Mutations in a nanobody modelled against a DUF460 domain-containing protein

The target was a DUF460 domain-containing protein from a Candidatus Aenigmatarchaeota archaeon, possibly a single domain of it.

Target sequence: MKTGERQILIGGIDVGLHTSIALLDLSGEIVCLDTLVHPKNSQTLDHMMDCGNVLIMSTDRAKPPSQMKKLASSISAKMILPAKNMTKKKKRLLILDFLEEEIKMNDHEKSALASAIFAYKKFRPSFKKLQDRLEKDKKPHEFERLRNELFLKMVKDINRPFRK

Starting nanobody (VHH), numbered sequentially along the chain: QVQLQESGGGLVQAGGSLRLSCAASGRTSNYAVMGWFRQAPGTEREFVAAINRANGRTYYADSVKGRFTISIDKAKNTVYLQMNSLKPEDTAVYYCAAALSWSNFDGILYWGQGTQVTVSS

Computed backbone of the complex, before any changes:
Amino acid sequence: MKTGERQILIGGIDVGLHTSIALLDLSGEIVCLDTLVHPKNSQTLDHMMDCGNVLIMSTDRAKPPSQMKKLASSISAKMILPAKNMTKKKKRLLILDFLEEEIKMNDHEKSALASAIFAYKKFRPSFKKLQDRLEKDKKPHEFERLRNELFLKMVKDINRPFRK
Amino acid sequence: QVQLQESGGGLVQAGGSLRLSCAASGRTSNYAVMGWFRQAPGTEREFVAAINRANGRTYYADSVKGRFTISIDKAKNTVYLQMNSLKPEDTAVYYCAAALSWSNFDGILYWGQGTQVTVSS
């Protein structure tokens, strides 16, 4: 990790009395998967900020809870949400496909992780396309930097106010 | 499907030093934390040290604070435990471990086979 720079992260959250947080880096590695018991919003924010710079937040609900909206607003994170509430089956299949094995975790952590994966998958095709292009151009060492720049551009366009 | 391979164990005199290594192979995206546990004969396996792979944050058992240092070479997927000022009570089999998160560390996903550390008087 570079000195003076925080790692860019994509987050999924399951807010409630037990609040679970899943954070992925841009290579799809799990940085954080934790449950906080009865946290204040400030405790949740501190926990996420300790892990890195969370630019995207997601949840398994099509209509995010007000607590999640407040958390995202507090760190200026953009939201990526499913078109409809995720079923238990959908969450299980997202996790299984992503990890390529069944791993034991509580339902709140499954919801948080499935949400992070859902959001991450919105960017993965663009990352793959960039990676393939750089390999063809014999510049694979530029991938991490250019992927981060591409991600920042894509995030900037999420929920961008403008007339349809 | 992560496999953990420890190395660096051995016999050392009290006050000496050893450096343990744990190389991870397979799919590394399945866990966020790597660390070390140890077990002496007739005792329960106990936590020693852990590091978060992404941000480098470290945790230590009170019994090793100031003497042991955990670090990671992310490019090699290898975690190191530098053990200084070793005492006979540090004698144990040291196991590398990997988990999804800190809050689930008691739910370890992967264990290494262990490496023996023996500290003589």

Nothing was measured in the laboratory, and all structures and effects on binding are a model's predictions.

Introducing Y to E at position 110, in the binder's CDR3, lowered its predicted affinity relative to the starting design. The model could not place either nanobody reliably on the target, so no contact accounted for the effect of trading an aromatic ring for a carboxylate. The starting design served as the running best.

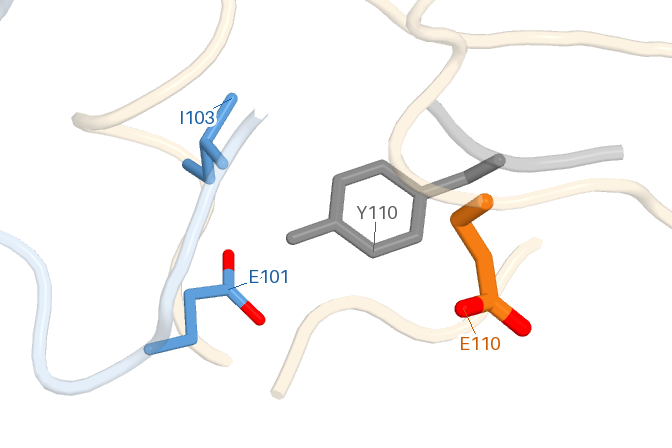
Y to E at binder position 110 near target E101 and I103, with the old side chain gray, the new one orange and target residues blue, as in all close-ups. Throughout, dashed lines are the polar contacts of just the one model drawn; the text goes by what most predictions agree on, which may be fewer bonds.

With N to Q at position 52 in CDR2, and L to M at 100, S to L at 101 and Y to R at 110 in CDR3, predicted binding was weaker than for the running best. The position of the binder remained uncertain, and the four mutations were discarded without their effects being separated.

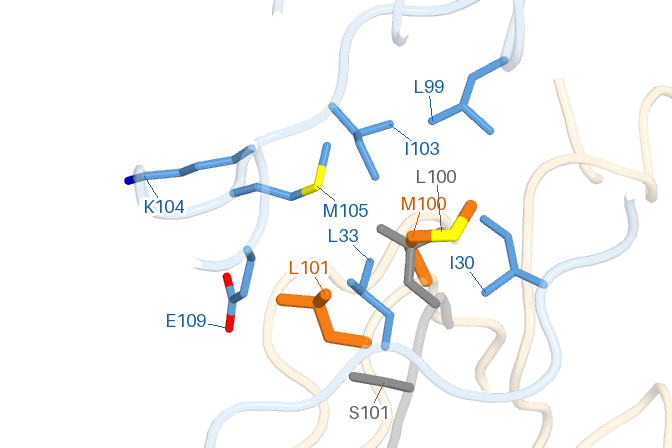
L to M at binder position 100 and S to L at 101, with target residues including L33, I103 and E109.

Following S to W at position 103 and N to D at 104, the complex showed impaired binding in the model. The pair added bulk and negative charge to CDR3 but produced no well-defined interface from which to explain the loss. Neither was kept.

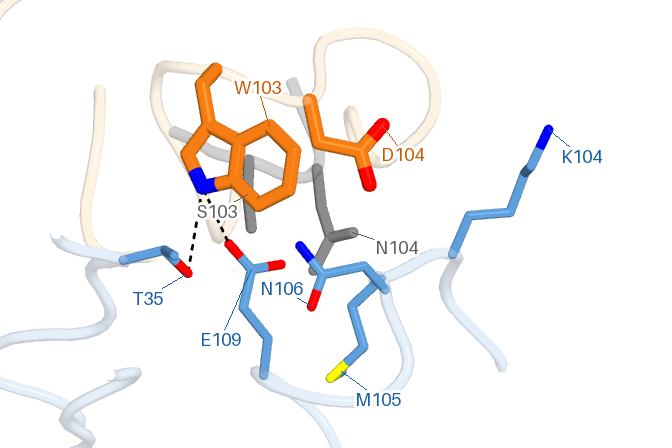
S to W at binder position 103 and N to D at 104 near target T35, K104 and E109, with the old binder overlaid on the new pose.

Introducing R to E at position 27 in CDR1, N to Y at 55 and G to F at 56 in CDR2, and S to H at 101 in CDR3 lowered the predicted affinity. Despite the added aromatic surface, the binder still found no definite site, and the set was dropped.

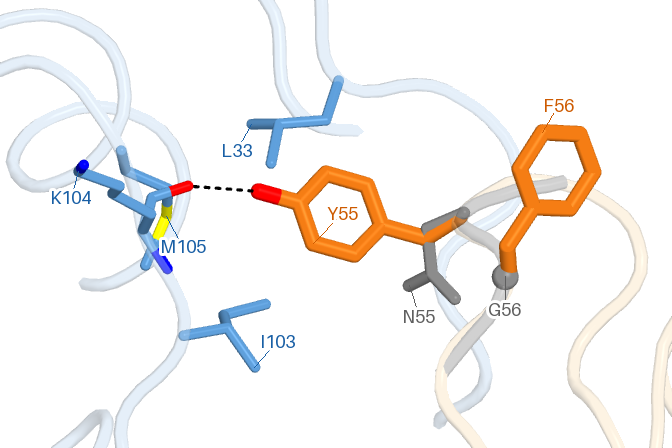
N to Y at binder position 55 and G to F at 56 near target L33, I103 and M105, with the old binder overlaid on the new pose.

With R to W at position 27 and G to L at 56, computed binding was weaker than for the running best. These hydrophobic replacements in CDR1 and CDR2 also left the docking unresolved, and the starting design was retained.

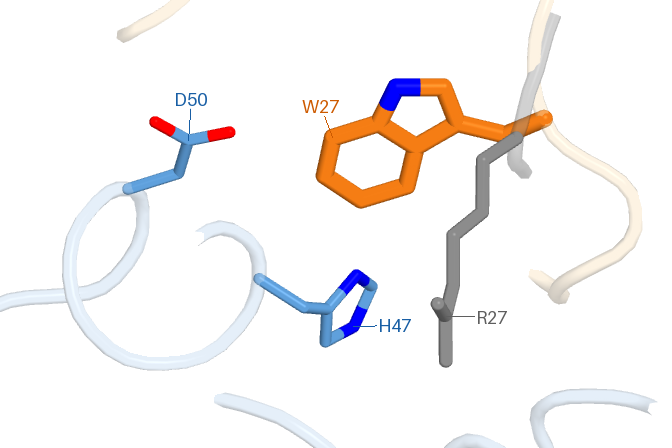
R to W at binder position 27 near target H47 and D50, with the old binder overlaid on the new pose.

Following N to I at position 55, the complex showed greatly improved predicted binding. The nanobody now adopted a defined orientation, with I55 of CDR2 resting against C51 in a target helix. Cysteine offers a largely nonpolar surface, which plausibly suited the compact, branched isoleucine better than the polar amide of asparagine. This variant became the running best.

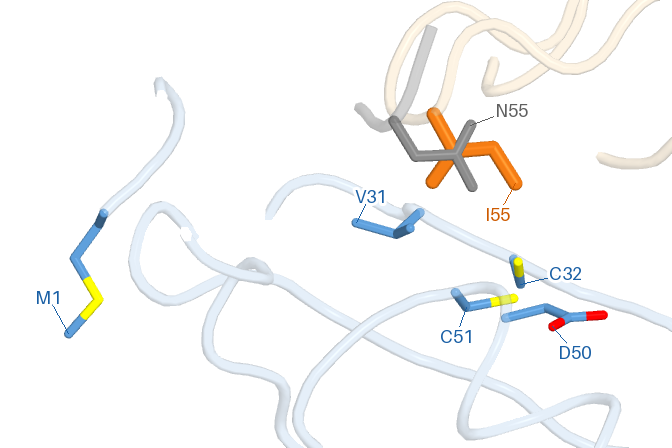
N to I at binder position 55, with target residues including V31, C32 and C51.

Introducing L to V at position 100 raised the predicted affinity. Both side chains lay against target L33 and I103, so this CDR3 position kept its hydrophobic partners. Elsewhere, binder S29 gained a backbone-to-backbone hydrogen bond with target I30, and binder Y31 came to lie on target I103. The shorter valine may have let neighbouring CDR1 settle closer, and it was carried forward.

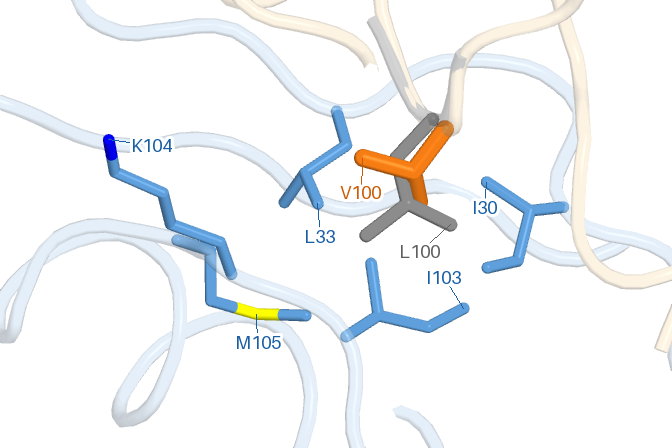
L to V at binder position 100, with target residues including I30, L33 and I103.

With L to D at position 109, predicted binding was much weaker than for the running best. This CDR3 leucine had made no consistent contact with the target, yet the variant could no longer be docked reliably. The contacts did not explain the loss, and the leucine stayed in the running best.

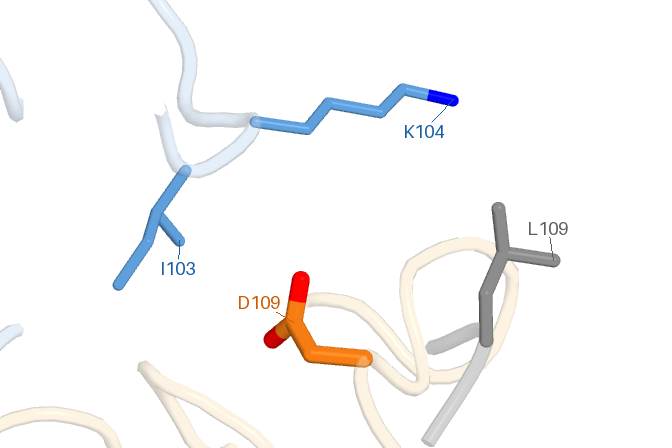
L to D at binder position 109 near target I103 and K104, with the variant overlaid on the earlier design's pose.

Following R to Y at position 27 and S to A at 29, the complex showed severely impaired binding in the model. Binder R27 had formed a salt bridge with target E100 and hydrogen bonds to the backbone of target F98 and L99, while binder S29 had contacted target E29 and I30. In the variant the nanobody sat differently, with Y27 making no lasting contact and A29 lying against target C51. Losing the polar attachments of CDR1 may have allowed this shift, although neither mutation could be blamed alone. Both were rejected.

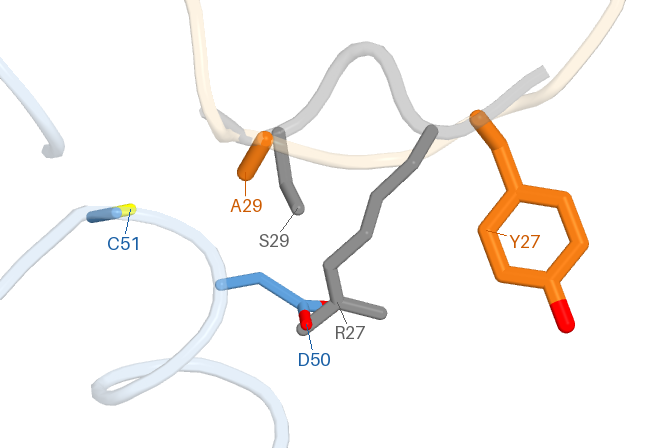
R to Y at binder position 27 and S to A at 29 near target D50 and C51, with the old binder overlaid on the new pose.

Introducing A to I at position 32, A to R at 54, D to E at 106 and I to A at 108 raised the predicted affinity. In CDR1, the larger I32 kept the alanine's contact with target I30 and also reached target C32. In CDR2, R54 still lay against target V31 but added a salt bridge to target D25 and a hydrogen bond to the backbone of target I30, a combination suited to arginine's long aliphatic stem and charged tip. The two CDR3 positions had no regular target partner before or after.

The unmutated binder R57 also gained a salt bridge with target D34, along with hydrogen bonding and packing against target H47. Meanwhile, binder R27 and S29 lost their hydrogen bonds to the target backbone. The new contacts presumably outweighed those lost, but no single mutation could be credited, and all four entered the running best.

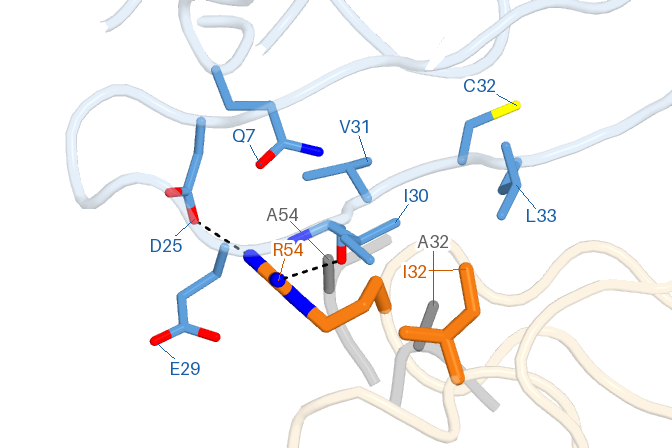
A to R at binder position 54 and A to I at 32, with target residues including D25, I30, V31 and C32.

With I to F at position 32 and R to Y at 57, computed binding was far weaker than for the running best, and the binder's placement became uncertain. Binder I32 had fitted against target I30 and C32, and binder R57 had bridged target D34 and D50 while hydrogen bonding to target H47. Tyrosine cannot form those salt bridges, and phenylalanine may have been too bulky for the isoleucine's place. Either could have contributed, and neither was kept.

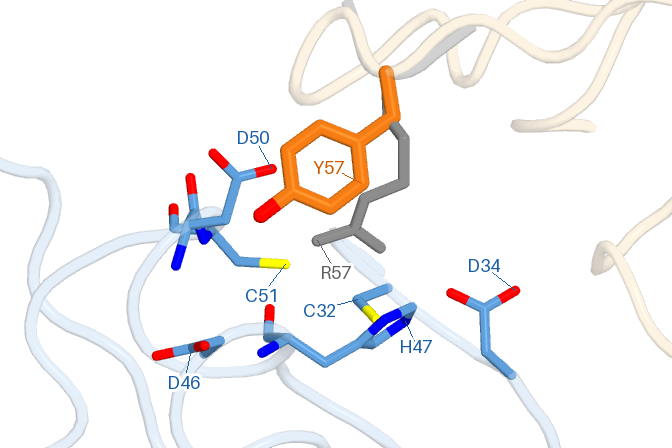
R to Y at binder position 57 near target D34, H47 and D50, with the variant overlaid on the earlier design's pose.

Following S to K at position 103, the complex showed strongly impaired predicted binding. The CDR3 serine had hydrogen bonded to target E109 and the backbone of target T35, whereas the lysine variant had no dependable docking. Although lysine might seem a natural partner for glutamate, the site probably needed a short polar group in a confined space. Serine was retained.

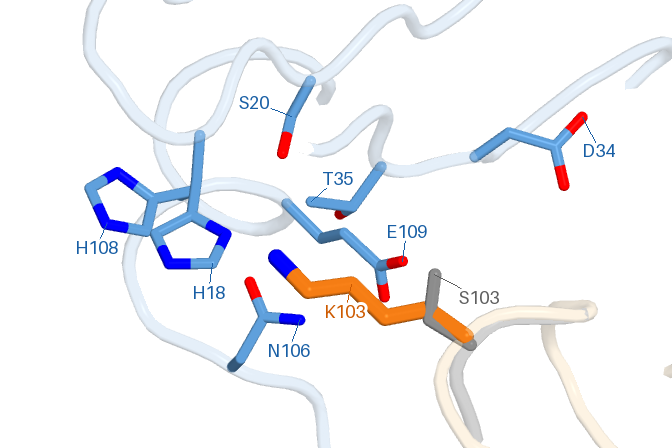
S to K at binder position 103 near target T35, N106 and E109, with the variant overlaid on the earlier design's pose.

Introducing I to E at position 55 lowered the predicted affinity. The glutamate still touched target C51 and also reached target V31, but it brought a negative charge close to target D34, and the salt bridge from binder R57 to that aspartate disappeared. Repulsion beside a mostly nonpolar patch was the likely cost, and isoleucine was kept.

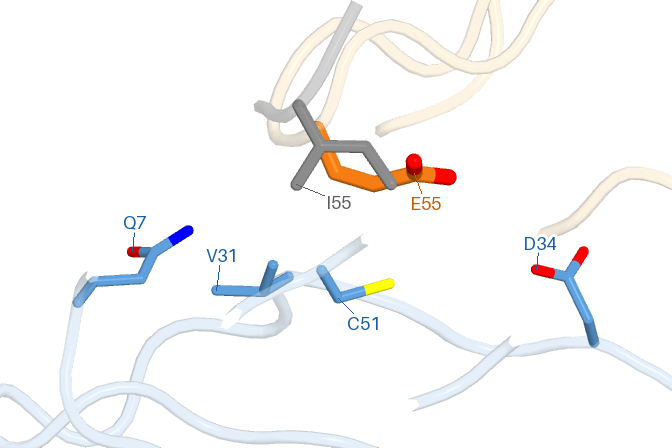
I to E at binder position 55, with target Q7, V31, D34 and C51.

With S to E at position 101, modelled binding was much weaker than for the running best. The serine had sat against target L33 and hydrogen bonded to target E109, and without it the nanobody lacked a settled orientation. A larger, negatively charged side chain would be expected to crowd the leucine and repel the glutamate. The mutation was discarded.

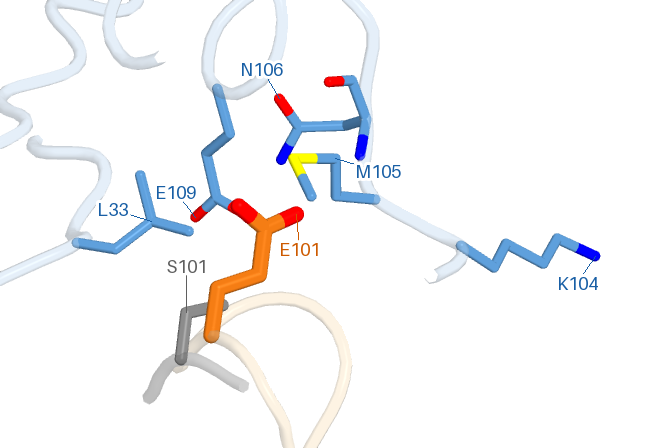
S to E at binder position 101 near target L33, M105 and E109, with the variant overlaid on the earlier design's pose.

Following R to H at position 27 and R to T at 57, the complex showed impaired predicted binding. Binder R27 by now only grazed target L99 and E100, and the histidine similarly brushed target L99 and E101. The short, neutral T57, however, retained none of the arginine's contacts with target D34, D50 and H47. This made position 57 the likelier cause, though it was not tested alone. Both arginines stayed.

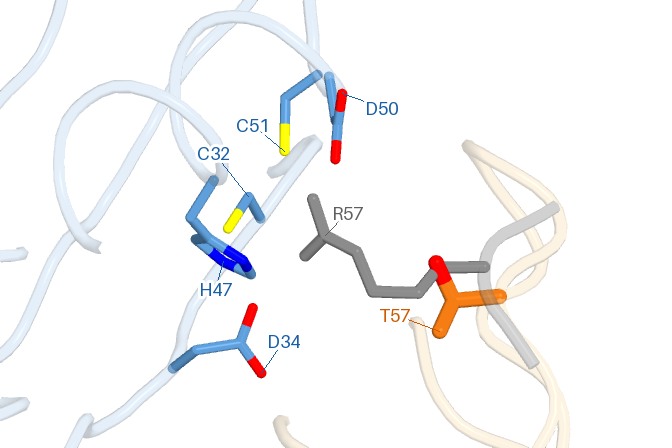
R to T at binder position 57, with target residues including D34, H47 and D50.

Introducing N to V at position 104 and G to D at 107 raised the predicted affinity. Valine gave up the asparagine's hydrogen bond to target E109 but stayed against target M105, a suitable nonpolar partner. Where glycine had made no sustained contact, binder D107 formed a salt bridge with target K104, and binder S103 gained a hydrogen bond to target N106. The pair appeared to match CDR3 better to this target loop and was adopted together.

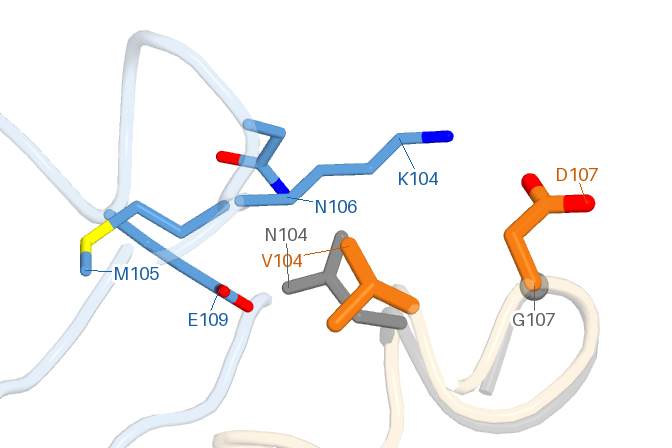
N to V at binder position 104 and G to D at 107, with target K104, M105, N106 and E109.

With W to L at position 102 and L to D at 109, predicted binding was stronger than for the running best. The tryptophan had only skimmed target L33 and D34, and its replacement made no persistent contact. Binder D109, unlike the leucine before it, lay against target K104 and hydrogen bonded to its backbone. Binder V104 and D107 also gained contacts with that lysine, while binder N30 lost its packing against target L99. Both mutations were kept. The same aspartate had been strongly unfavorable earlier, so its effect apparently depended on context, whether L102 or the mutations accumulated in between.

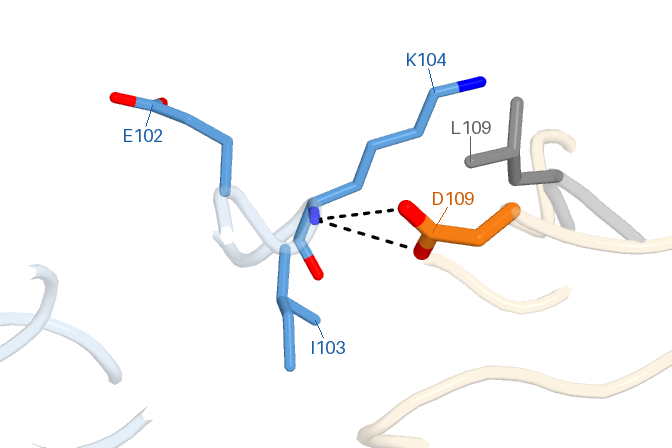
L to D at binder position 109, with target E102, I103 and K104.

This variant was the best design overall, with a confidently modelled interface and far stronger predicted binding than the starting nanobody.

Final sequence: QVQLQESGGGLVQAGGSLRLSCAASGRTSNYIVMGWFRQAPGTEREFVAAINRRIGRTYYADSVKGRFTISIDKAKNTVYLQMNSLKPEDTAVYYCAAAVSLSVFEDADYWGQGTQVTVSS

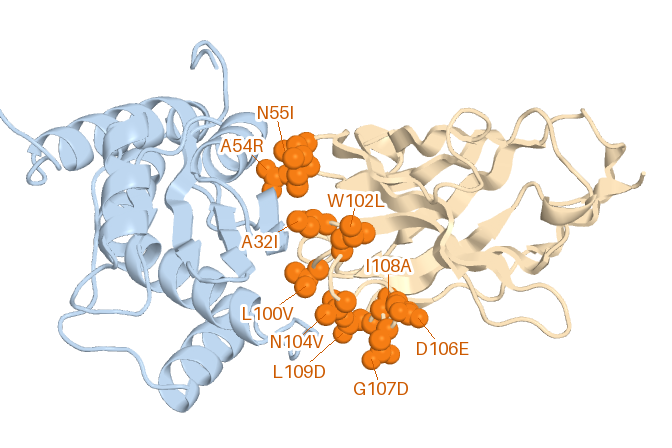
The final complex, with the target pale blue, the binder pale orange and the side chains that differ from the start as orange spheres.

The predictions favored compact hydrophobic side chains at the centre of the interface: isoleucine at binder position 55 against target C51, valine at 100 against target L33, I103 and M105, and isoleucine at 32 against target I30 and C32. The first two were supported by single mutations. Around them, the model favored arginines facing the target's acidic residues, at binder position 57 for D34 and D50, at 54 for D25 and, less consistently, at 27 for E100. Binder N30 and Y31 supplied hydrogen bonds to target E101 and packed against target I103. In CDR3, small hydroxyl side chains at 101 and 103 suited target E109, valine at 104 suited target M105, and aspartates at 107 and 109 engaged target K104.

The predictions argued against negative charge near target D34 or E109, against larger replacements for the serines at binder positions 101 and 103, and against giving up the arginine at 57. Aspartate at binder position 109 was favored only with the later set of mutations, and not as an isolated change.